# Shaping a minibinder against a rhodanese-like domain

Our target is a rhodanese-like domain-containing protein from Gammaproteobacteria.

Target sequence: MLKSVSDLVAEARAHLRCVDAATALAEIKDNGGTIIDVRELVEVHNLAAPRSLHIPRGILEMKLPEVVSDADHPLYVHCATGGRATLAAQQLQKLGYTQVAVVTCPVARVKEEQELFGD

Starting minibinder: SEEEEEIAEEFREELEEIREEYTELFEEAESEEEAKEAFLELYDELEEILAEIFNEVGQEIYDELALEFDVVMIPQFAIMKAILAEKANQ

Co-folded model of the target and the binder:
């Protein structure tokens, strides 16, 4: 039986740490890690995640090593609802990043938490 | 939905053409830097297509389509990395 896209996401998540936005931001405050928005540019123009480093999914694997060269740097990946971020995080692990988590909540929730966390 | 499927079909051919261009440019590149520059130029073209899709279907439907496109593109990223690694060893 052929696998669905949701099956692939579920399989990838079995090997990934998944957190909500509040947990990710709290951990970043302590560990200095980076939260990455992998949505495409048009989506960010529609609804910004103001404290996320924006690297579109299509160029992520090429661009991220130029910005984060430390394999042990904590990374938190989000997109609109978590599916693309799950697949992206799986690829980042294959690149050698050792501390990759997926933010699985909707991006509107990420934005809300980022605005609150700014205190 | 029938509208969602029709829109996806209209853009599918454009996306496949770009995927083929990626493959050709990566195989023809003489250095890692040349391959990266070619990829970024093609990515600008891809972003325009993605913006058209987003404007047609909106965020919710776009998220579903983008996940399916990502699954299709993952094998191409692996091929790209293998080509780049081979050229870096030359």
């Amino acid at each position: 039986m052929l696998k669905s896209v949701s099956d692939l996401v579920a399989e990838a998540r079995a090997h990934l740490r998944c957190v909500d936005a509040a947990t990710a931001l709290a951990e970043i405050k302590d560990n200095g890690g980076t939260i990455i928005d992998v949505r495409e540019l048009v989506e960010v123009h529609n609804l910004a995640a103001p404290r996320s480093l924006h690297i579109p999914r299509g160029i992520l694997e090429m661009k991220l090593p130029e910005v984060v060269s430390d394999a042990d740097h904590p990374l938190y990946v989000h997109c609109a609802t978590g599916g693309r971020a799950t697949l992206a995080a799986q690829q980042l692990q294959k690149l050698g990043y050792t501390q990759v988590a997926v933010v699985t909540c909707p991006v509107a929730r990420v934005k809300e938490e980022q605005e609150l966390f700014g205190d | 939905s029938e509208e969602e499927e029709e829109i996806a079909e209209e853009f599918r051919e454009e996306l496949e053409e770009i995927r083929e261009e990626y493959t050709e440019l990566f195989e023809e590149a003489e250095s890692e830097e040349e391959a990266k520059e070619a990829f970024l130029e093609l990515y600008d073209e891809l972003e325009e297509i993605l913006a058209e899709i987003f404007n047609e279907v909106g965020q919710e439907i776009y998220d579903e389509l983008a996940l399916e496109f990502d699954v299709v593109m993952i094998p191409q990223f692996a091929i790209m990395k293998a080509i780049l690694a081979e050229k870096a060893n030359q």

Every structure and binding change here is computed, by a model that judges predicted interfaces, and none is measured.

## Helix 2 and the facing side of helix 3

We begin by changing the binder's lysine 36 to arginine and tyrosine 43 to phenylalanine. This mutant is predicted to bind about as well as the starting design, which remains our baseline. Arg36 keeps the contact with the target's Met62 and the salt bridge to its Glu66. Phe43 still covers target Pro56, Gly58 and Ile59 but cannot hydrogen-bond to Glu40, so that bond looks dispensable.

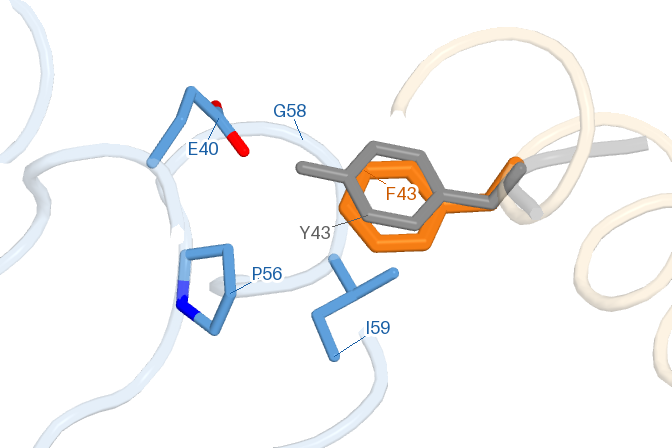
Tyrosine 43 to phenylalanine near target Glu40, Pro56, Gly58 and Ile59, with the old side chain gray, the new one orange and the target's residues blue. Only one of the repeated predictions is pictured each time, with dashes for its possible hydrogen bonds; the text counts only contacts that most of the models share.

Next, take leucine 50 to valine and alanine 66 to glycine. The pair is predicted to bind far worse, and we keep the baseline. Binder Leu50 originally rests against target Glu40, and Ala66 against target Arg84. Both replacements are smaller and less favorable in a helix, which might matter, but the mutant cannot be placed reliably on the target, so its contacts are unknown.

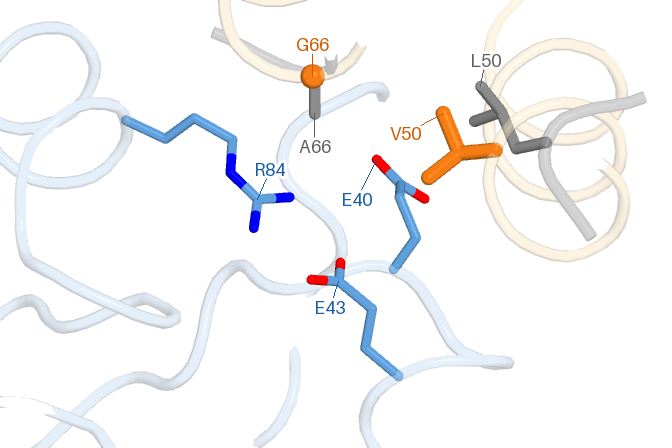
Leucine 50 to valine and alanine 66 to glycine, overlaid on the baseline's pose near target Glu40, Glu43 and Arg84.

Now we change leucine 40 to phenylalanine and aspartate 63 to glutamate. This mutant is predicted to bind better, and it becomes the baseline. Position 40 switches from the target's Met62 to its Ile59, another nonpolar partner. The longer Glu63 keeps the salt bridge to target Arg84, but gives up Ala80 and a hydrogen bond to Thr81, and approaches the like-charged Glu43. Binder Tyr62 takes over from Gln59 in hydrogen-bonding to that glutamate. With such mixed exchanges, we can't credit either change alone.

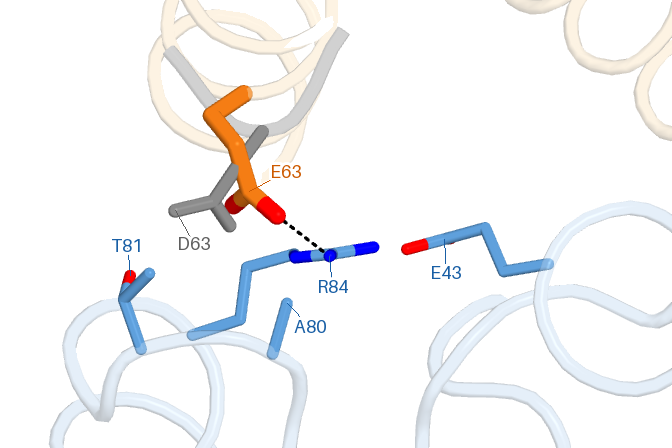
Aspartate 63 to glutamate, with target Glu43, Ala80, Thr81 and Arg84.

What about glutamate 47 to methionine, with phenylalanine 54 to leucine? The mutant is predicted to bind worse, so we set it aside. Met47 loses the glutamate's contact with target Leu41 and finds no lasting replacement. The ring of binder Phe54 spans target Val42, Glu43 and Asn46, whereas leucine reaches only Val42. Either loss could contribute.

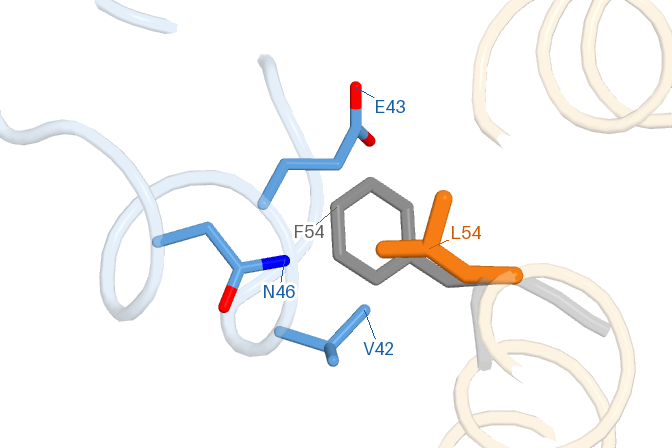
Phenylalanine 54 to leucine beside target Val42, Glu43 and Asn46.

With alanine 8 to glutamate and phenylalanine 77 to leucine, the design is predicted to bind much worse, and neither change stays. Binder position 8, in helix 1, makes no consistent contact in either form. Phe77 lies against the target's Glu61, while the smaller leucine only grazes Gly58 and Glu61. Binder Met80 also loses target Met62. Thinner packing at this end is a plausible cause, though Glu8 could act through the fold.

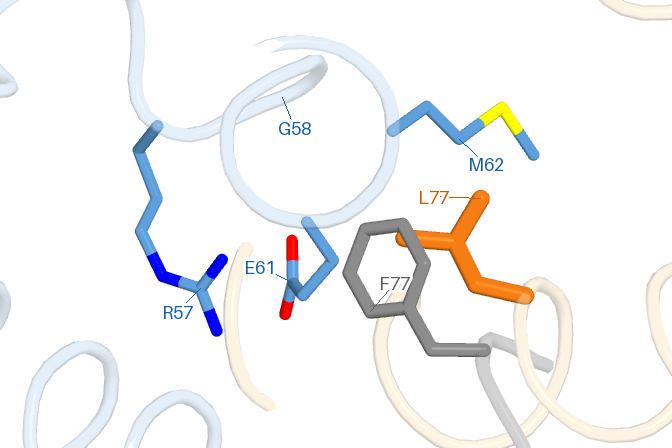
Phenylalanine 77 to leucine, with target Arg57, Gly58, Glu61 and Met62.

We try alanine 66 to leucine together with glutamate 68 to lysine. Predicted binding is far worse, and the baseline holds. Leu66 meets target Arg84 as alanine does, and position 68 just brushes target Val5 with either charge. Elsewhere, binder Ile74 loses target Gln91, and Tyr43 packs less against target Glu40. Perhaps the larger leucine nudges the helices, but the charge reversal is a suspect too.

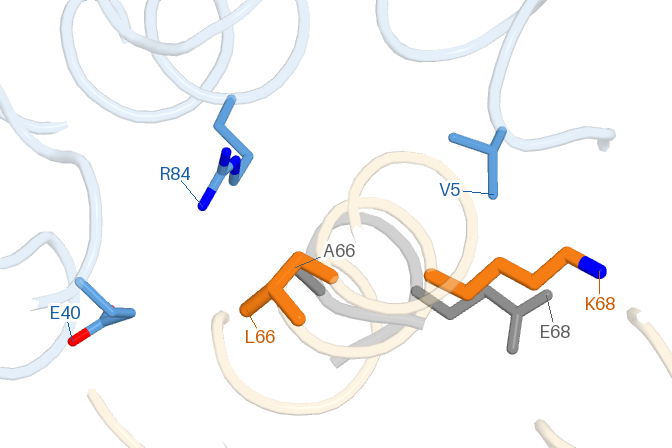
Alanine 66 to leucine and glutamate 68 to lysine near target Val5, Glu40 and Arg84.

## Around the target's Met62 and Glu40

Here we change phenylalanine 40 to tyrosine and proline 75 to glutamine. The mutant is predicted to bind far better, and we adopt it as the baseline. Tyr40 keeps target Ile59 and adds Met62 and Lys63, a good match for a nonpolar ring with a polar tip. Position 75 has no regular target contact before or after. However, proline interrupts a helix's backbone hydrogen bonding, so glutamine may let helix 3 settle. Contacts do shift along that helix, with binder Phe69 now meeting target Glu40.

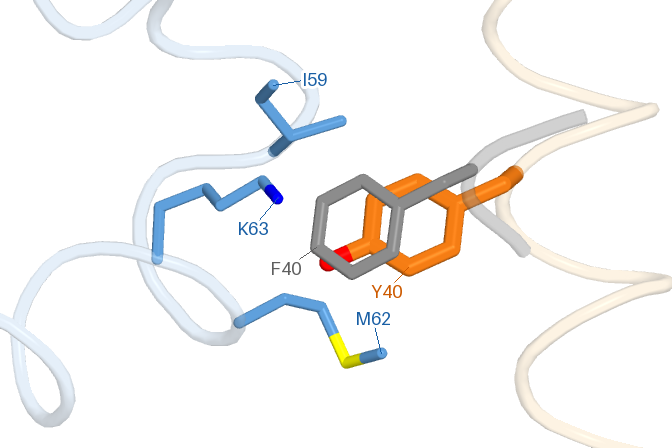
Phenylalanine 40 to tyrosine, with target Ile59, Met62 and Lys63.

Suppose we take tyrosine 40 to leucine and phenylalanine 54 to tyrosine. This one is predicted to bind about equally well, leaving the baseline in place. Leu40 holds target Ile59 and Met62 but lets go of Lys63. Tyr54 retains the phenylalanine's contacts and adds a hydrogen bond to target Asn46. The changes might offset each other, or each might matter little.

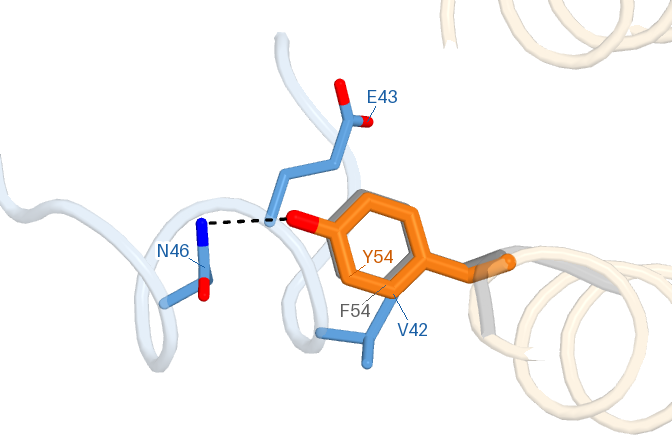
Phenylalanine 54 to tyrosine beside target Val42, Glu43 and Asn46.

Leucine 50 to phenylalanine comes paired with methionine 73 to glycine. Together they are predicted to bind much worse, and we drop both. Phe50 presses on target Glu40, which the baseline's leucine hardly reaches. Gly73, though, loses the methionine's contact with target Gly58, and binder Tyr40 slips off target Met62 and Lys63. Glycine may leave a gap and loosen helix 3, or the new ring may shift the fit.

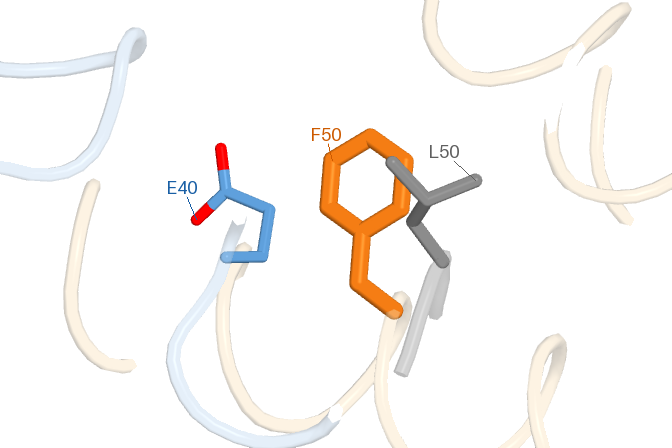
Leucine 50 to phenylalanine next to target Glu40.

Now consider arginine 19 to alanine with tyrosine 40 to leucine. Predicted binding is essentially unchanged, and so is our baseline. Binder position 19 stays out of the interface. Leu40 retains only target Met62, while binder Leu67 picks up target Val9 and Leu87. Leucine has now matched tyrosine alongside two different partners, which suggests that the earlier large gain owes something to replacing Pro75, although no mutant tests that alone.

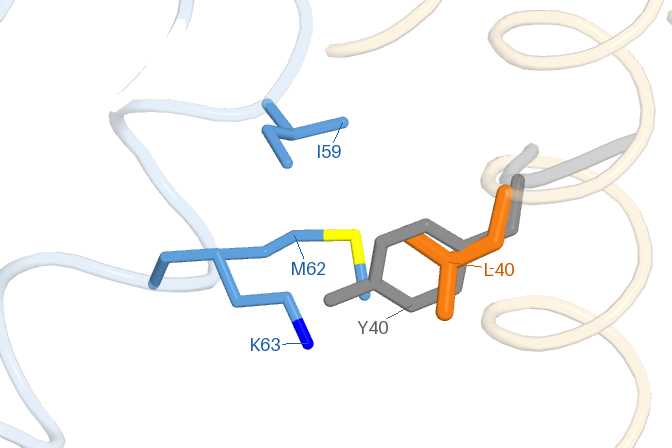
Tyrosine 40 to leucine, with target Ile59, Met62 and Lys63.

We turn to tyrosine 43 to threonine and methionine 73 to tyrosine. The mutant is predicted to bind much like the baseline, which we retain. Thr43 still touches target Gly58 and Ile59, but loses Pro56 and Glu40, hydrogen bond included. Tyr73 covers target Gly58 as methionine does. Binder Asp70 and Ile74 gain target Leu87, so repacking may compensate for the smaller residue at 43.

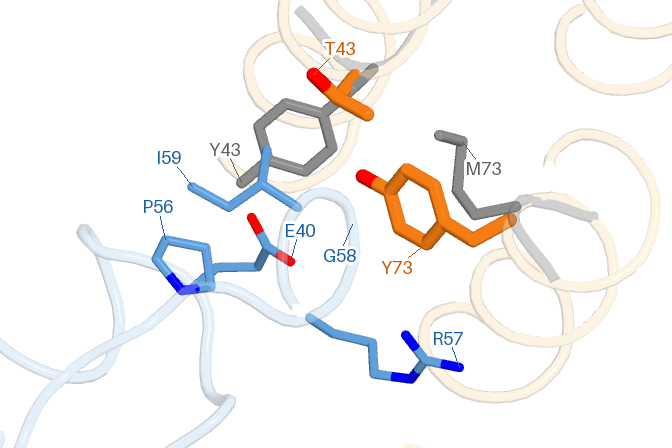
Tyrosine 43 to threonine and methionine 73 to tyrosine, with target Glu40, Pro56, Arg57, Gly58 and Ile59.

## Along helix 3

Changing glutamate 56 to leucine and alanine 78 to glutamate leaves predicted binding about level, so neither is carried forward. Binder position 56 has no stable target contact either way. Glu78 reaches the target's Gln91 with a hydrogen bond that alanine cannot make. A bond at the rim competes with water, which may be why it brings no clear gain.

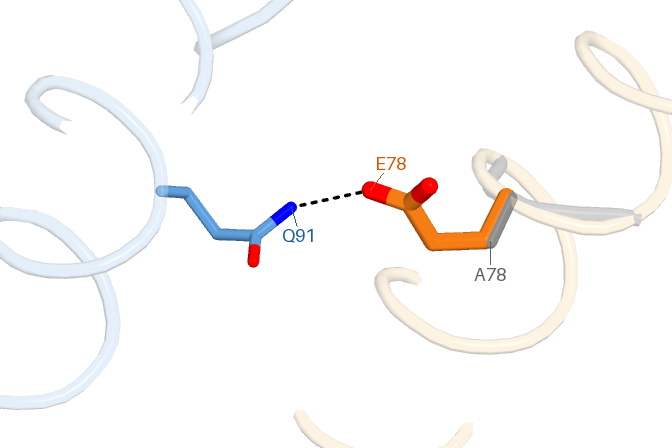
Alanine 78 to glutamate near target Gln91.

Next come glutamate 47 to lysine and aspartate 70 to lysine. This mutant is predicted to bind far worse, and we stay with the baseline. Both original acids sit near the target's Glu40, so reversing their charges could look attractive. But binder Asp70 also forms a salt bridge with target Arg57 and lies against Arg84, and lysine there would face two positive charges. That is only an inference, because no trustworthy pose emerges for the mutant.

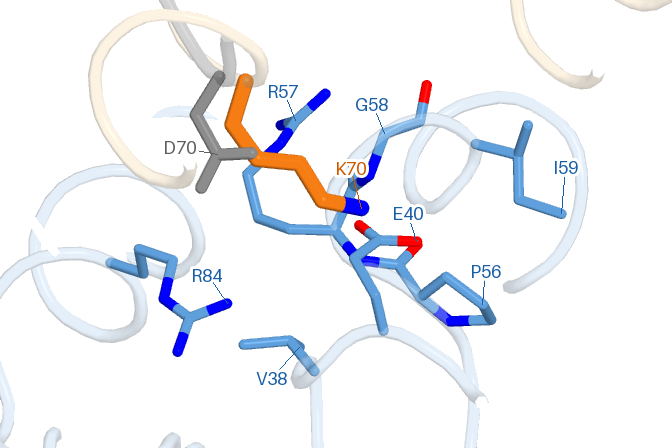
Aspartate 70 to lysine, overlaid on the baseline's pose near target Glu40, Arg57 and Arg84.

How about valine 71 to isoleucine and isoleucine 74 to leucine? The pair is predicted to bind worse and is not kept. Position 71 still meets the target's Val5, and position 74 its Arg57 and Gln91. The contacts don't explain the drop, though side-chain shape may matter even where the chemistry is conserved.

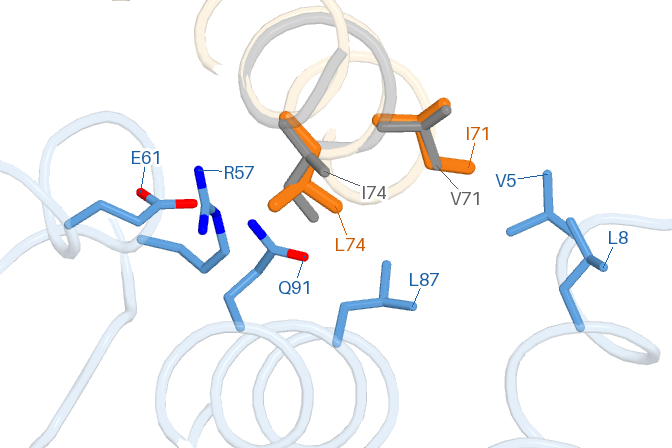
Valine 71 to isoleucine and isoleucine 74 to leucine, with target Val5, Leu8, Arg57, Glu61, Leu87 and Gln91.

With glutamate 47 to aspartate and leucine 67 to histidine, the design is predicted to bind worse than the baseline, which stands. Asp47 remains near the like-charged target Glu40. His67 keeps the leucine's neighbors, target Val5, Gly83 and Arg84, but brings a polar ring to a partly nonpolar patch. That mismatch is a reasonable guess, although the shorter acid could share the responsibility.

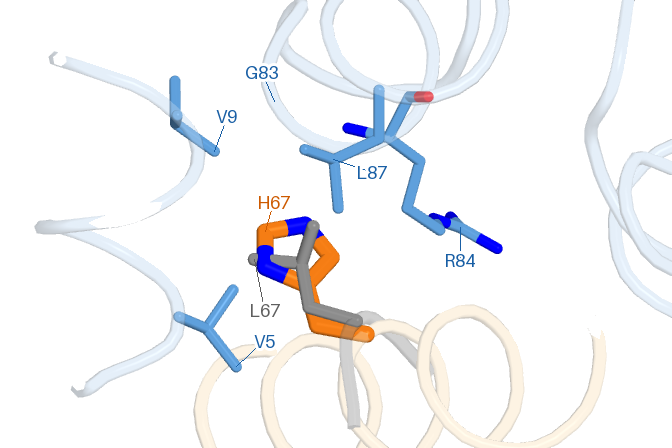
Leucine 67 to histidine among target Val5, Val9, Gly83, Arg84 and Leu87.

## The target's Glu40 to Asn46 stretch

Take phenylalanine 54 to isoleucine and glutamate 68 to glutamine. We see no clear difference in predicted binding, and the baseline continues. Ile54 touches only target Val42, giving up Glu43 and Asn46. Gln68 skims target Val5 as glutamate does, and binder Leu67 gains target Leu87. So the ring at 54 looks replaceable, and we shouldn't assume that losing it explains the earlier leucine mutant's drop.

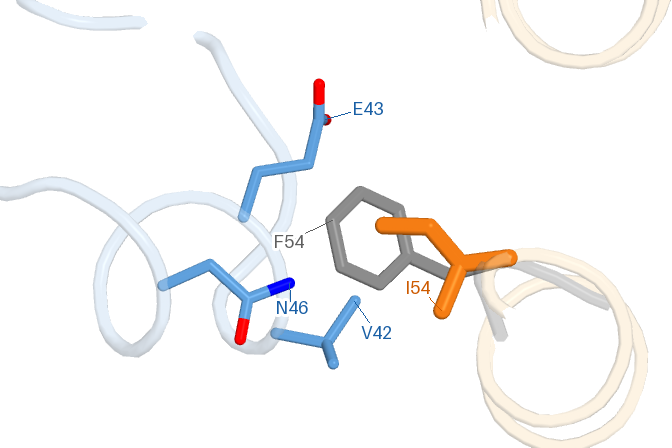
Phenylalanine 54 to isoleucine beside target Val42, Glu43 and Asn46.

Now we combine glutamate 47 to tyrosine with phenylalanine 77 to lysine. The result is predicted to bind worse, so we pass over it. Tyr47 removes a like-charge pairing, nestles against target Glu40, Leu41 and Val42, and hydrogen-bonds to the backbone of Val42. Lys77 keeps target Glu61 and Met62 as neighbors. These contacts don't account for the loss, but a flexible, charged chain may be a poor substitute for the ring at 77.

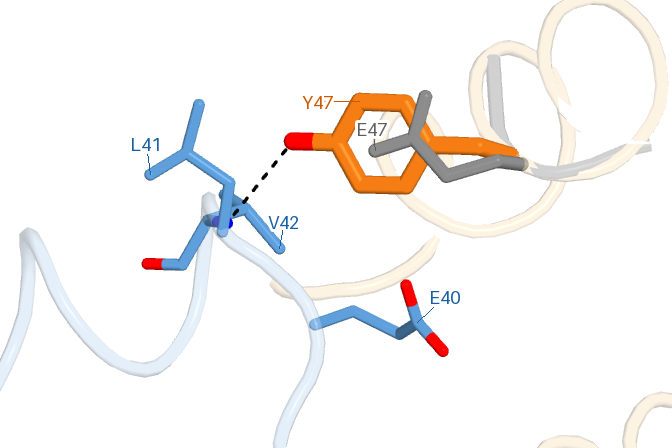
Glutamate 47 to tyrosine, with target Glu40, Leu41 and Val42.

Tyrosine 43 to arginine, together with phenylalanine 54 to asparagine, is predicted to bind worse, and the baseline stays. Arg43 trades a hydrogen bond to target Glu40 for a salt bridge and still covers Pro56, Gly58 and Ile59. Asn54 keeps target Val42 and hydrogen-bonds to Asn46, but loses Glu43. Binder Phe69 also leaves target Glu40. The new polar bonds may not repay the cost of pulling these side chains out of water.

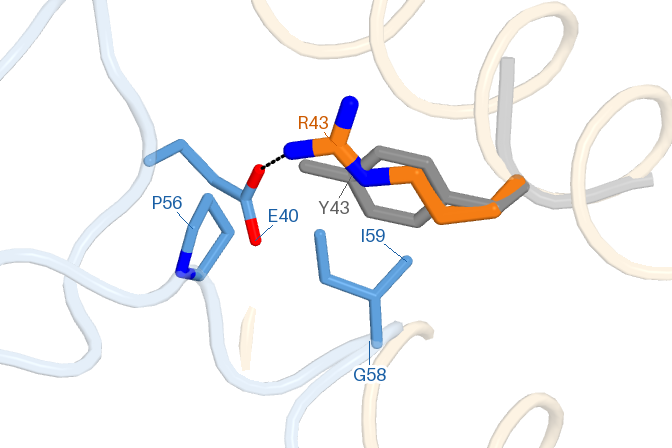
Tyrosine 43 to arginine near target Glu40, Pro56, Gly58 and Ile59.

We change lysine 36 to arginine and phenylalanine 54 to tyrosine. The mutant is predicted to bind on a par with the baseline and does not replace it. Arg36 lies against target Met62, as lysine does. Tyr54 preserves the contacts with target Val42, Glu43 and Asn46, and again adds a hydrogen bond to Asn46 with no evident benefit.

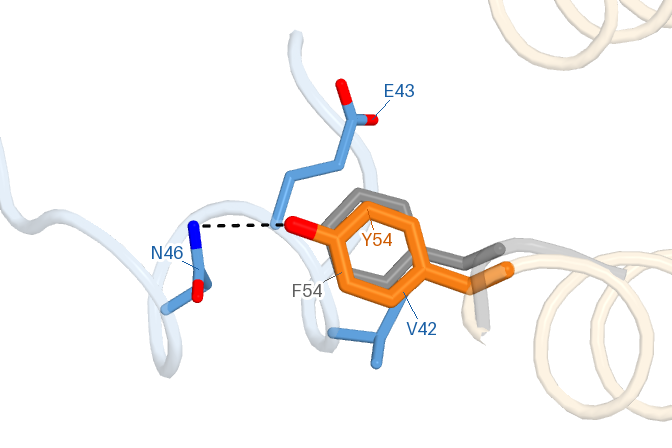
Phenylalanine 54 to tyrosine, with target Val42, Glu43 and Asn46.

## The whole interface

The best design carries leucine 40 to tyrosine, reached by way of phenylalanine, plus aspartate 63 to glutamate and proline 75 to glutamine. It is predicted to bind far better than the starting design, and its interface is modelled with confidence.

Its sequence: SEEEEEIAEEFREELEEIREEYTELFEEAESEEEAKEAFYELYDELEEILAEIFNEVGQEIYEELALEFDVVMIQQFAIMKAILAEKANQ

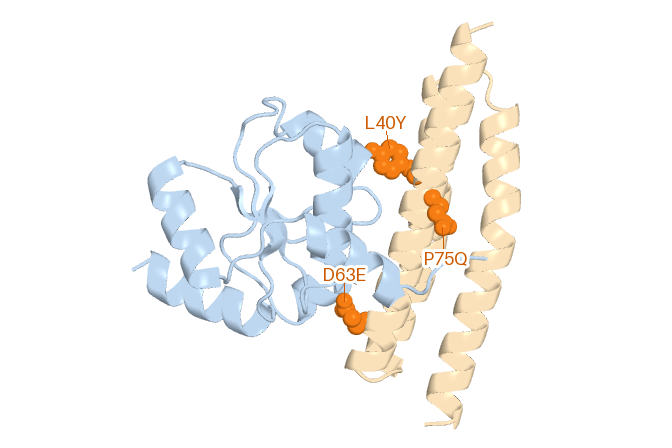
The final complex, with the target pale blue, the binder pale orange and the side chains that differ from the start as orange spheres.

So what does this target want? Our changes all come in pairs, so preferences at single positions are inferences. The predictions favor binder helices 2 and 3 covering the target's Pro56 to Met62 stretch with uncharged side chains: tyrosine or leucine at 40, tyrosine or phenylalanine at 43, methionine or tyrosine at 73, and phenylalanine at 77. Over target Val42, they accept phenylalanine, tyrosine or isoleucine at binder position 54.

They also favor acids facing the target's arginines, with binder Glu63 paired to Arg84 and Asp70 to Arg57. Around those salt bridges, the preferred binder residues are a small Ala66 against target Arg84, nonpolar Leu67 and Val71 against Val5, and Ile74 against Arg57 and Gln91. Binder Tyr62 supplies a hydrogen bond to target Glu43. Glu47 and Leu50 are worth keeping too, since every mutant that replaces either is predicted to bind worse.

As for what to avoid, the predictions lean against proline at 75, glycine at 66 or 73, extra bulk at 66, and positive charge at 70 or 77. And they give little reason to chase an additional hydrogen bond or salt bridge for its own sake: well-formed helices with close packing appear to matter more.